# Design review: a nanobody against a bacterial response regulator

The target was a bacterial two-component system response regulator, possibly a single domain of it: MATILIADDSATSRKAISSVLEPLGHRILHADDGRDAWDKIQSLKPDLVILDILMPQMGGFEISRQMKNTASLAHIGIIILTSLKEQTNKYWGLRQGADFYLTKPAHPKELLSCVSTLLETVK

The starting nanobody was: QLQLVESGGGLVQAGGSMRLSCAASGFTLIGSMGWHRQAPGKQRELVAKITDDSTYLDDSVKGRFTISRDNTKNTVYLQMNSLKVEDTAVYYCAALLLLSGEASAYWGQGTQVTVSS

Here is the predicted structure of the unmutated complex.
């Protein structure tokens, strides 16, 4: 069992993502803005985070970069799941340390595959 | 068709250096790549990770190991300096790929590193 943090300012999005992940049986945590997400990442040290880019307080690109630059957090898996579809945003997300970059709406099988695969490699 | 091949392992004296290589065939290394190690009787552990412009090194090897990538050779390297007996392990490289909506971790067969005192 792993701990997964879903950071998205949309309660509907967080619920949809949680429902997709439910069959995996992991502990799911929520954050509703970028500051909340960053505080929870530092204090709870999840195994994996699923980050939206466009969040109040602190964006997902900034969170990904800060996680990479913090030694105790740099191993944590990062999936970006966002409405931003431009190829340039994909490259920036991966450059900031994200392991996978997915666009909304989340295809359930794709998201499940990314989560399961990434959790194999974070420890 | 898709494979990762590690090379460069062997026997080395403590304090010595060794460079491991991980060559990919059948796909291009553009995503997250990592080196893991497994000592006898221990769980496999992440040692180093490289994602495009960013690198991670575990605290146990920071200052001694360096990870790098050569995109022209589709290869990732682990340079290991100041080796210690506790670095003895099988070293595996892994790549994360997302193909046709399915993510996979590809693992090499591993290369043995033995550090003698």
């Amino acid at each position: 069992m792993a701990t997964i943090l879903i950071a998205d300012d949309s309660a509907t999005s967080r619920k949809a993502i949680s429902s997709v992940l439910e069959p995996l049986g992991h502990r799911i945590l929520h954050a509703d803005d970028g500051r909340d997400a960053w505080d929870k990442i530092q204090s709870l040290k999840p195994d994996l985070v699923i980050l939206d880019i466009l969040m109040p307080q602190m964006g997902g690109f900034e969170i990904s970069r800060q996680m990479k630059n913090t030694a105790s957090l740099a191993h944590i898996g990062i999936i970006i799941l966002t409405s931003l579809k431009e190829q340039t945003n994909k490259y920036w997300g991966l450059r900031q340390g994200a392991d996978f970059y997915l666009t909304k709406p989340a295809h359930p099988k794709e998201l499940l595959s990314c989560v399961s695969t990434l959790l194999e490699t974070v420890k | 068709q898709l494979q990762l091949v590690e090379s460069g392992g062997g026997l080395v004296q403590a304090g010595g250096s060794m460079r491991l290589s991980c060559a990919a065939s059948g796909f291009t290394l553009i995503g997250s790549m990592g080196w893991h190690r497994q000592a006898p009787g221990k769980q496999r552990e992440l040692v180093a990770k490289i994602t495009d412009d960013s690198t991670y090194l575990d605290d146990s090897v920071k200052g001694r190991f360096t990870i790098s990538r050569d995109n022209t050779k589709n290869t990732v390297y682990l340079q290991m300096n100041s080796l210690k007996v506790e670095d003895t392990a099988v070293y595996y490289c892994a790549a994360l790929l997302l193909l046709s909506g399915e993510a996979s971790a590809y693992w090499g067969q591993g290369t043995q590193v033995t550090v003698s005192s």

Residues are numbered sequentially along each chain, without an antibody numbering scheme. All structures and binding effects were computed rather than measured, with each variant judged by a model's score for its interface.

## The site

The site spanned the target's strand residue Phe100, the loop residues Ala74, His75, Gly97 and Asp99, and helical surfaces carrying Lys68, Arg95 and the stretch from Glu110 to Thr121.

In the starting model, the binder's CDR3 laid Leu96, Leu98 and Ala103 against target Phe100 and the C-terminal helix. CDR2 reached from target Ala74 and His75 across to Arg95, while binder Ser32 in CDR1 hydrogen-bonded to target Asp99. The binder's framework residues His36, Leu46 and Trp107 met the end of the target chain.

Each round made one change to the binder and compared it with the reference, the best design up to that point.

## The CDR3 tip and the CDR2 edge

Round 1 tried Ser100Gly in CDR3, and predicted affinity stayed about level. Neither residue had a lasting contact with the target. Elsewhere, binder Thr51 gained contact with target Lys68, and binder Asp53 lost its salt bridge to target Arg95. The starting design remained the reference.

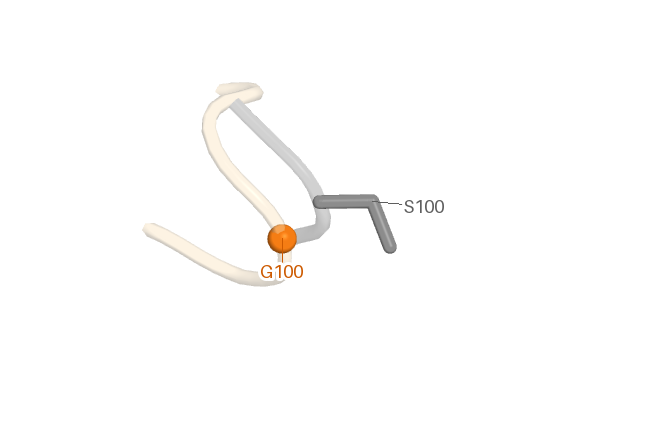
Ser100Gly, with the old side chain gray and the new one orange; target residues, blue in close-ups, are too distant to appear here. Throughout, dashed lines are the polar contacts of just the one model drawn; a bond that most other predictions lack is treated as absent in the text.

Thr51Gln, in round 2, scored much like the reference and was not kept. This CDR2 position still rested on target Gly97, and the longer amide added hydrogen bonds to the backbone of target Gly97 and Ala98. Any benefit may have been offset by the loss of the salt bridge between binder Asp53 and target Arg95.

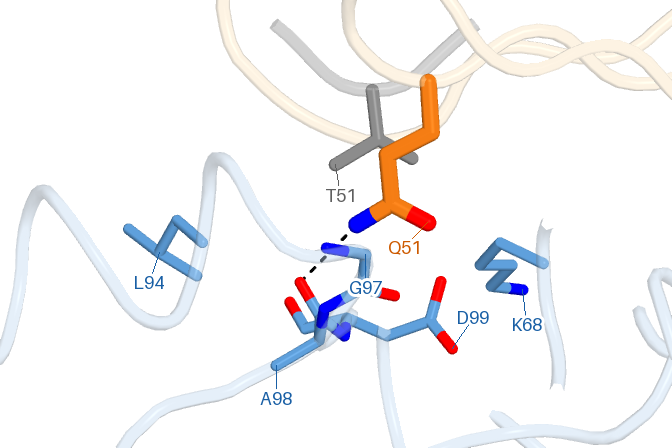
Thr51Gln with target Lys68, Leu94, Gly97, Ala98 and Asp99.

Round 3 made Thr55Phe in CDR2, with no appreciable effect on predicted binding. Threonine had only grazed target Lys68, and the ring merely brushed Lys68 and Ala74, apparently burying little surface. Binder Trp107 also lost its contact with target Thr121. The reference stood.

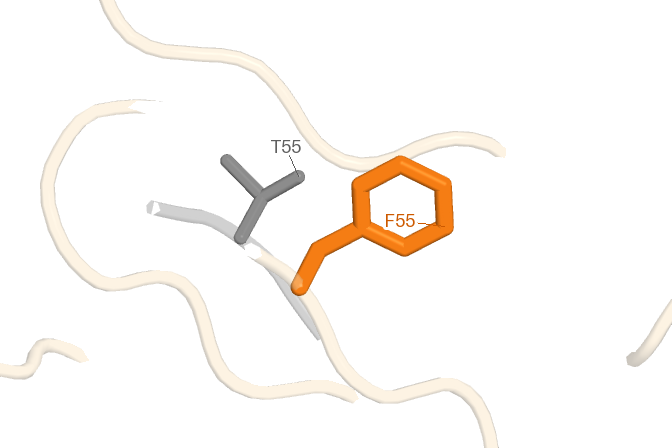
Thr55Phe, with no target residue near enough to be drawn.

## Around target Asp99, Arg95 and Phe100

In round 4, Ser32His was predicted to weaken binding. The serine had hydrogen-bonded to target Asp99, whereas the histidine variant could not be placed reliably. The imidazole may have been too bulky for a position where a short hydroxyl reached the carboxylate.

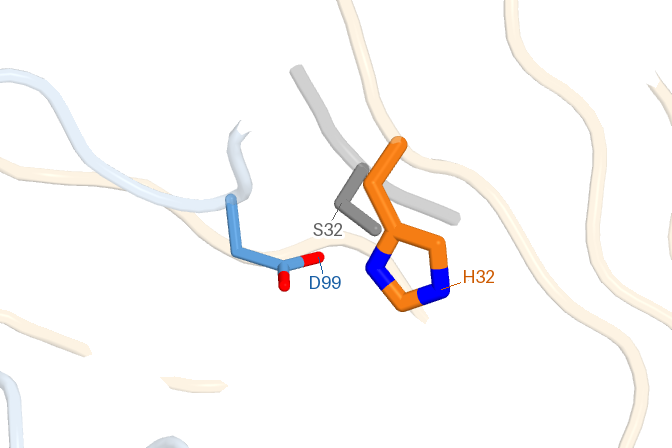
Ser32His beside target Asp99.

Round 5 introduced Asp53Tyr in CDR2, which left predicted affinity essentially unchanged and was not retained. The salt bridge to target Arg95 gave way to tyrosine lying against the same arginine. Perhaps the two interactions were of similar worth, or neither contributed much.

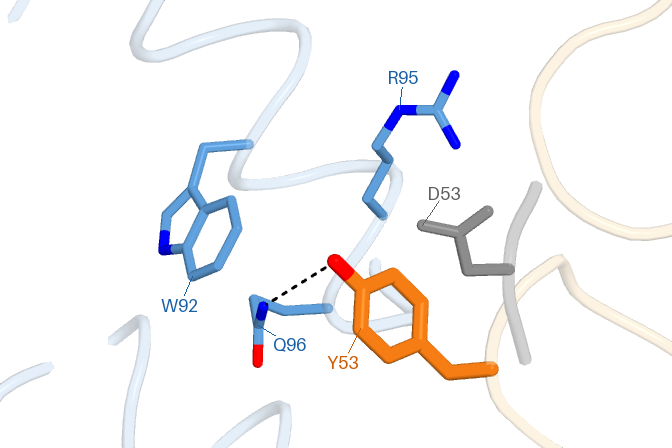
Asp53Tyr with target Trp92, Arg95 and Gln96.

With Ala103Ser in round 6, the modelled interface deteriorated sharply. The alanine had nestled among target Phe100, Ser113, Cys114 and Thr117, its backbone hydrogen-bonded to Ser113 and Thr117. No dependable binding mode emerged for serine, suggesting that this snug, partly nonpolar spot could not accommodate an added hydroxyl.

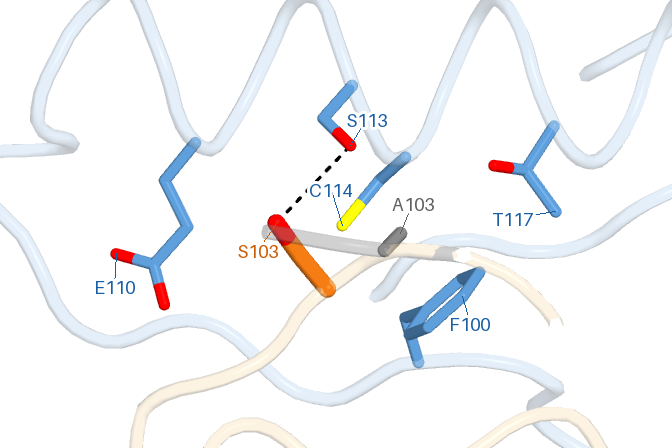
Ala103Ser among target Phe100, Glu110, Ser113, Cys114 and Thr117.

Round 7 tested Ser32Thr, which was predicted to strengthen binding and became the reference. Threonine kept the hydrogen bond to target Asp99, and its branched side chain may have held the hydroxyl more steadily. Binder Lys49 traded its salt bridge with Asp99 for contact with target His75, including a hydrogen bond to that residue's backbone. Binder Asp53 lost its salt bridge to target Arg95, and binder Ala103 stopped packing against target Thr117, so the cause of the gain was not clear-cut.

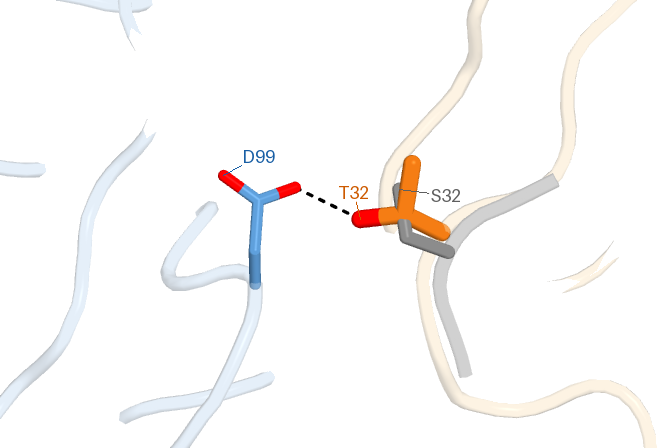
Ser32Thr beside target Asp99.

## CDR3 against the C-terminal helix

Ala105Tyr, in round 8, was inferior by the score to the new Thr32 reference. Where alanine had scarcely reached target Thr117 and Thr121, tyrosine leaned on both and hydrogen-bonded to Thr121. However, binder His36 lost its hydrogen bond to the Thr121 backbone, and binder Leu96 lost contact with the same residue. The ring seemed to displace more useful interactions than it supplied.

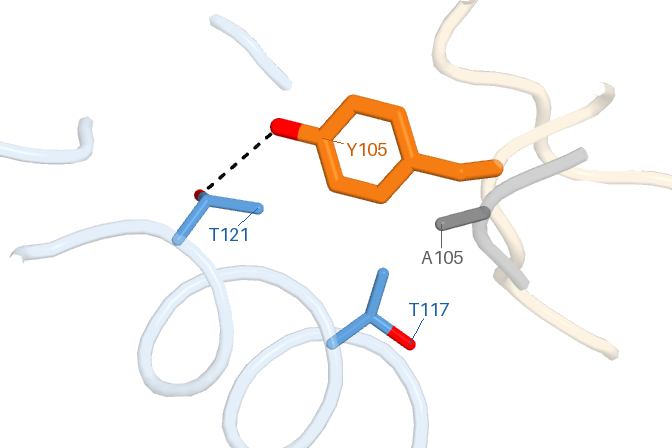
Ala105Tyr with target Thr117 and Thr121.

Round 9 repeated Ala103Ser on the Thr32 background, and predicted affinity again decreased greatly. Alanine had been seated against target Phe100, Ser113 and Cys114, while the serine variant had no trustworthy placement. The penalty therefore held with either residue at binder position 32.

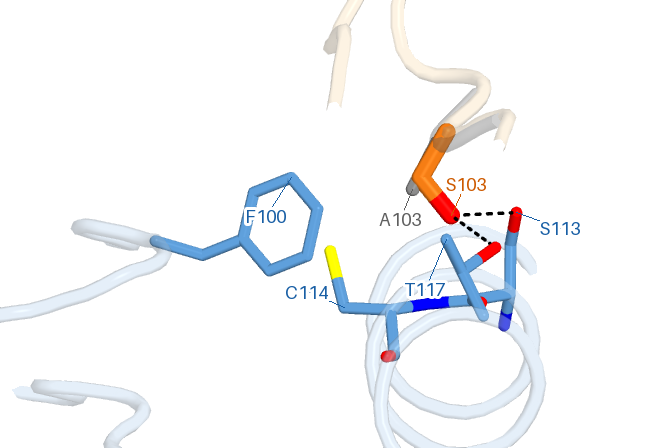
Ala103Ser with target Phe100, Ser113, Cys114 and Thr117.

Ala103Asp followed in round 10 and was predicted to bind far more weakly. The model could not settle on a complex. Burying a carboxylate where the methyl had met target Phe100 and Cys114 would probably combine crowding with a high cost of shedding water.

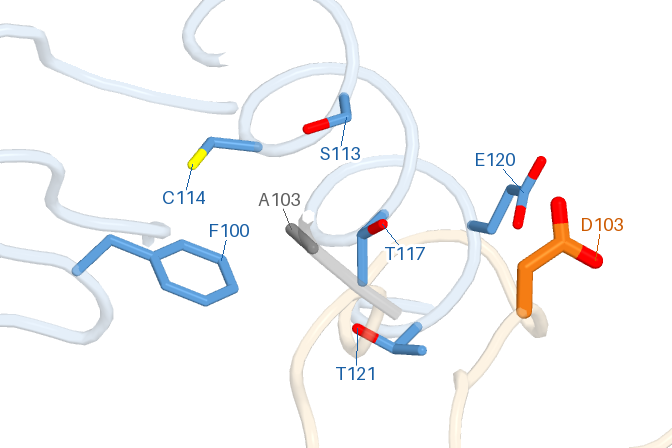
Ala103Asp laid onto the reference pose, near target Phe100, Ser113, Cys114 and Thr117.

In round 11, Leu98Thr decreased predicted affinity. Leucine had rested on target Phe100, but the shorter, more polar threonine only skimmed Phe100 and Glu110. A new salt bridge from binder Glu102 to target Lys109 apparently did not make up for the lost hydrophobic contact.

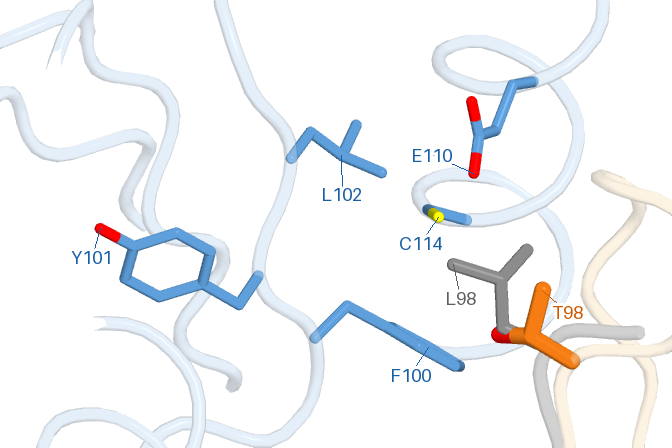
Leu98Thr with target Phe100, Tyr101, Leu102, Glu110 and Cys114.

## CDR2 and the target's His75 loop

Round 12 reversed a charge with Lys49Glu, and the variant was far inferior by the score. Lysine had lain against target His75 and hydrogen-bonded to its backbone, despite the like charge of target Lys68 nearby. How the glutamate variant would sit was uncertain. Glutamate cannot donate such a hydrogen bond, and it may also have been repelled by target Asp99.

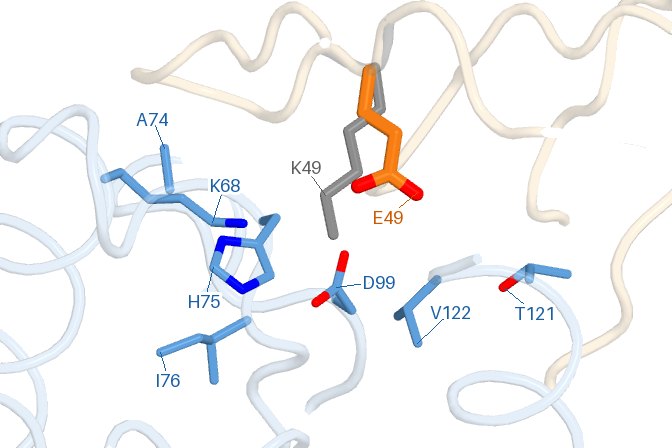
Lys49Glu overlaid on the reference pose, with target residues including Lys68, His75 and Asp99.

Tyr56Leu came in round 13, and the modelled interface deteriorated. Tyrosine had covered target Ala74 and His75, whereas leucine reached only His75. Binder Lys49 also lost its hold on His75, and binder His36 its hydrogen bond to target Thr121, although binder Ile30 gained contact with target Leu94. The broad ring may have helped seat its neighbours as well as covering the loop itself.

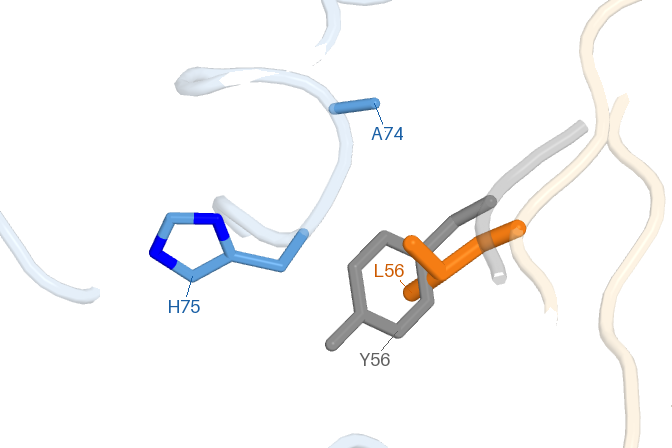
Tyr56Leu with target Ala74 and His75.

## CDR3 along target Glu110 to Thr117

Round 14 made Ser104Phe, which was predicted to weaken binding severely. Serine had sat at the fringe of target Thr117, and the phenylalanine variant yielded no convincing complex. So faint a contact did little to explain the loss, though a rigid ring might have disturbed the loop beside binder Ala103.

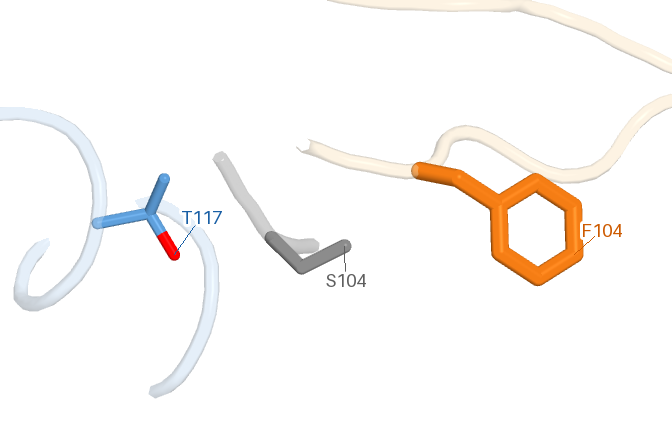
Ser104Phe superimposed on the reference pose, beside target Thr117.

Ala103Ile, in round 15, brought a steep decrease in predicted affinity. Alanine's close fit against target Phe100, Ser113 and Cys114 gave way to a complex that could not be modelled with confidence. Since isoleucine is also nonpolar, the result pointed to a lack of room.

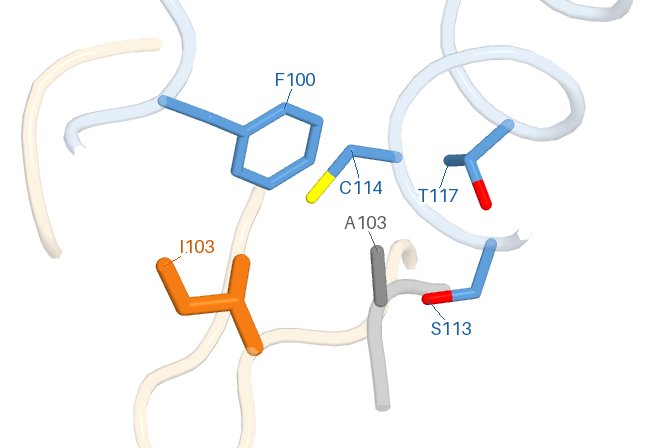
Ala103Ile laid onto the reference pose, among target Phe100, Ser113, Cys114 and Thr117.

In round 16, the Ser104Lys variant was predicted to bind more tightly, and it became the reference, carrying Thr32 with it. Like serine, lysine only grazed target Thr117, so the contacts did not account for the gain. Its flexible, charged side chain could plausibly remain in water more comfortably than phenylalanine.

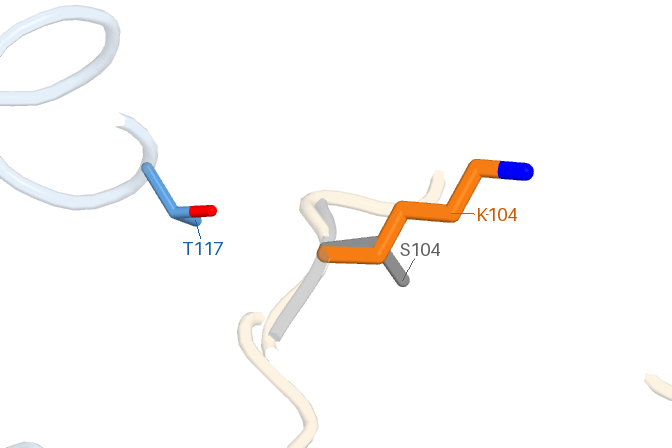
Ser104Lys beside target Thr117.

Round 17 tried Gly101Val, which was markedly inferior by the score. Glycine had lightly met target Glu110 and Ser113, and valine added only a glancing contact with target Lys109. These contacts left the large loss unexplained. The turn of CDR3 may have required a backbone shape that glycine adopts easily and a branched residue does not.

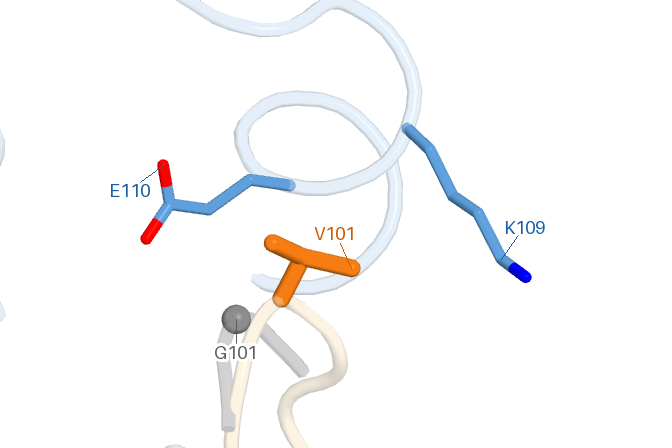
Gly101Val with target Lys109 and Glu110.

With Ala103Gln in round 18, the modelled interface deteriorated drastically. Alanine had still been tucked against target Phe100, Ser113 and Cys114, but the glutamine variant found no credible placement. Every replacement tried here was larger than alanine, and limited space was the simplest explanation for all of them.

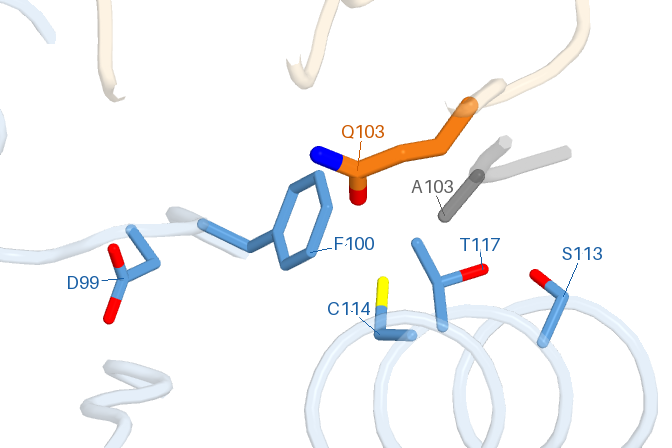
Ala103Gln overlaid on the reference pose, with target Asp99, Phe100, Ser113, Cys114 and Thr117.

## The end of CDR2

Leu57His, in round 19, was superior by the score and became the reference. Neither leucine nor histidine made persistent contact with the target, and binder Asp52 lost a salt bridge it had made with target Arg95 in the preceding reference. The contacts offered no explanation, although an indirect effect on neighbouring binder Tyr56 was possible.

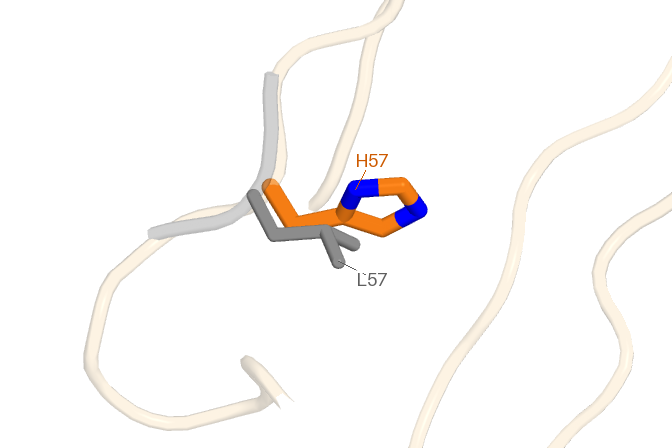
Leu57His, with no target residue close enough to be shown.

## The whole interface

The best design overall carried Ser32Thr/Leu57His/Ser104Lys: QLQLVESGGGLVQAGGSMRLSCAASGFTLIGTMGWHRQAPGKQRELVAKITDDSTYHDDSVKGRFTISRDNTKNTVYLQMNSLKVEDTAVYYCAALLLLSGEAKAYWGQGTQVTVSS

It was predicted to bind far more tightly than the starting nanobody, and its interface was modelled with moderate confidence.

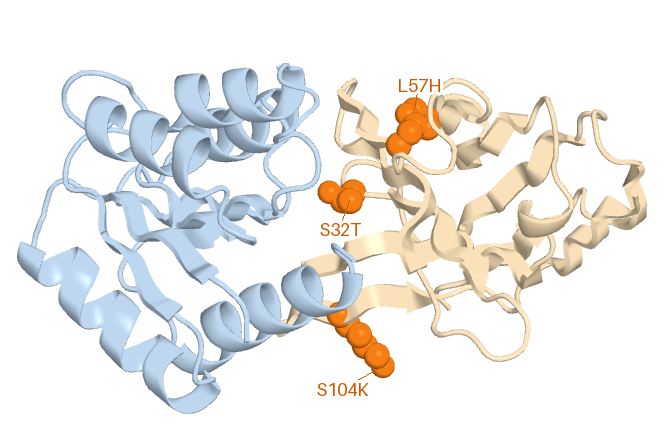
The final complex, with the target pale blue, the binder pale orange and the side chains of Ser32Thr/Leu57His/Ser104Lys as orange spheres.

## What the target wants from a binder

The predictions favored a closely fitting CDR3 against target Phe100 and the C-terminal helix. Binder position 103 called for alanine, with its backbone hydrogen-bonded to target Ser113 and Thr117. Beside it, hydrophobic Leu98 covered target Phe100, and glycine was preferred at binder position 101. Binder Leu96 and His36 held target Thr121, though neither was varied.

Across the rest of the site, the predictions favored a small hydroxyl residue at binder position 32 facing target Asp99, with threonine ahead of serine. Binder Lys49 and aromatic Tyr56 suited the target's His75 loop. Binder Lys104 and His57 were also preferred, without an evident contact to explain why, while the changes tried at positions 51, 53, 55 and 100 made little difference.

The changes to avoid, by these predictions, were any enlargement of binder Ala103, an acidic residue at 49, valine at 101 and phenylalanine at 104. Smaller but clear penalties came from bulky rings at 32 or 105 and from trimming Tyr56 or Leu98.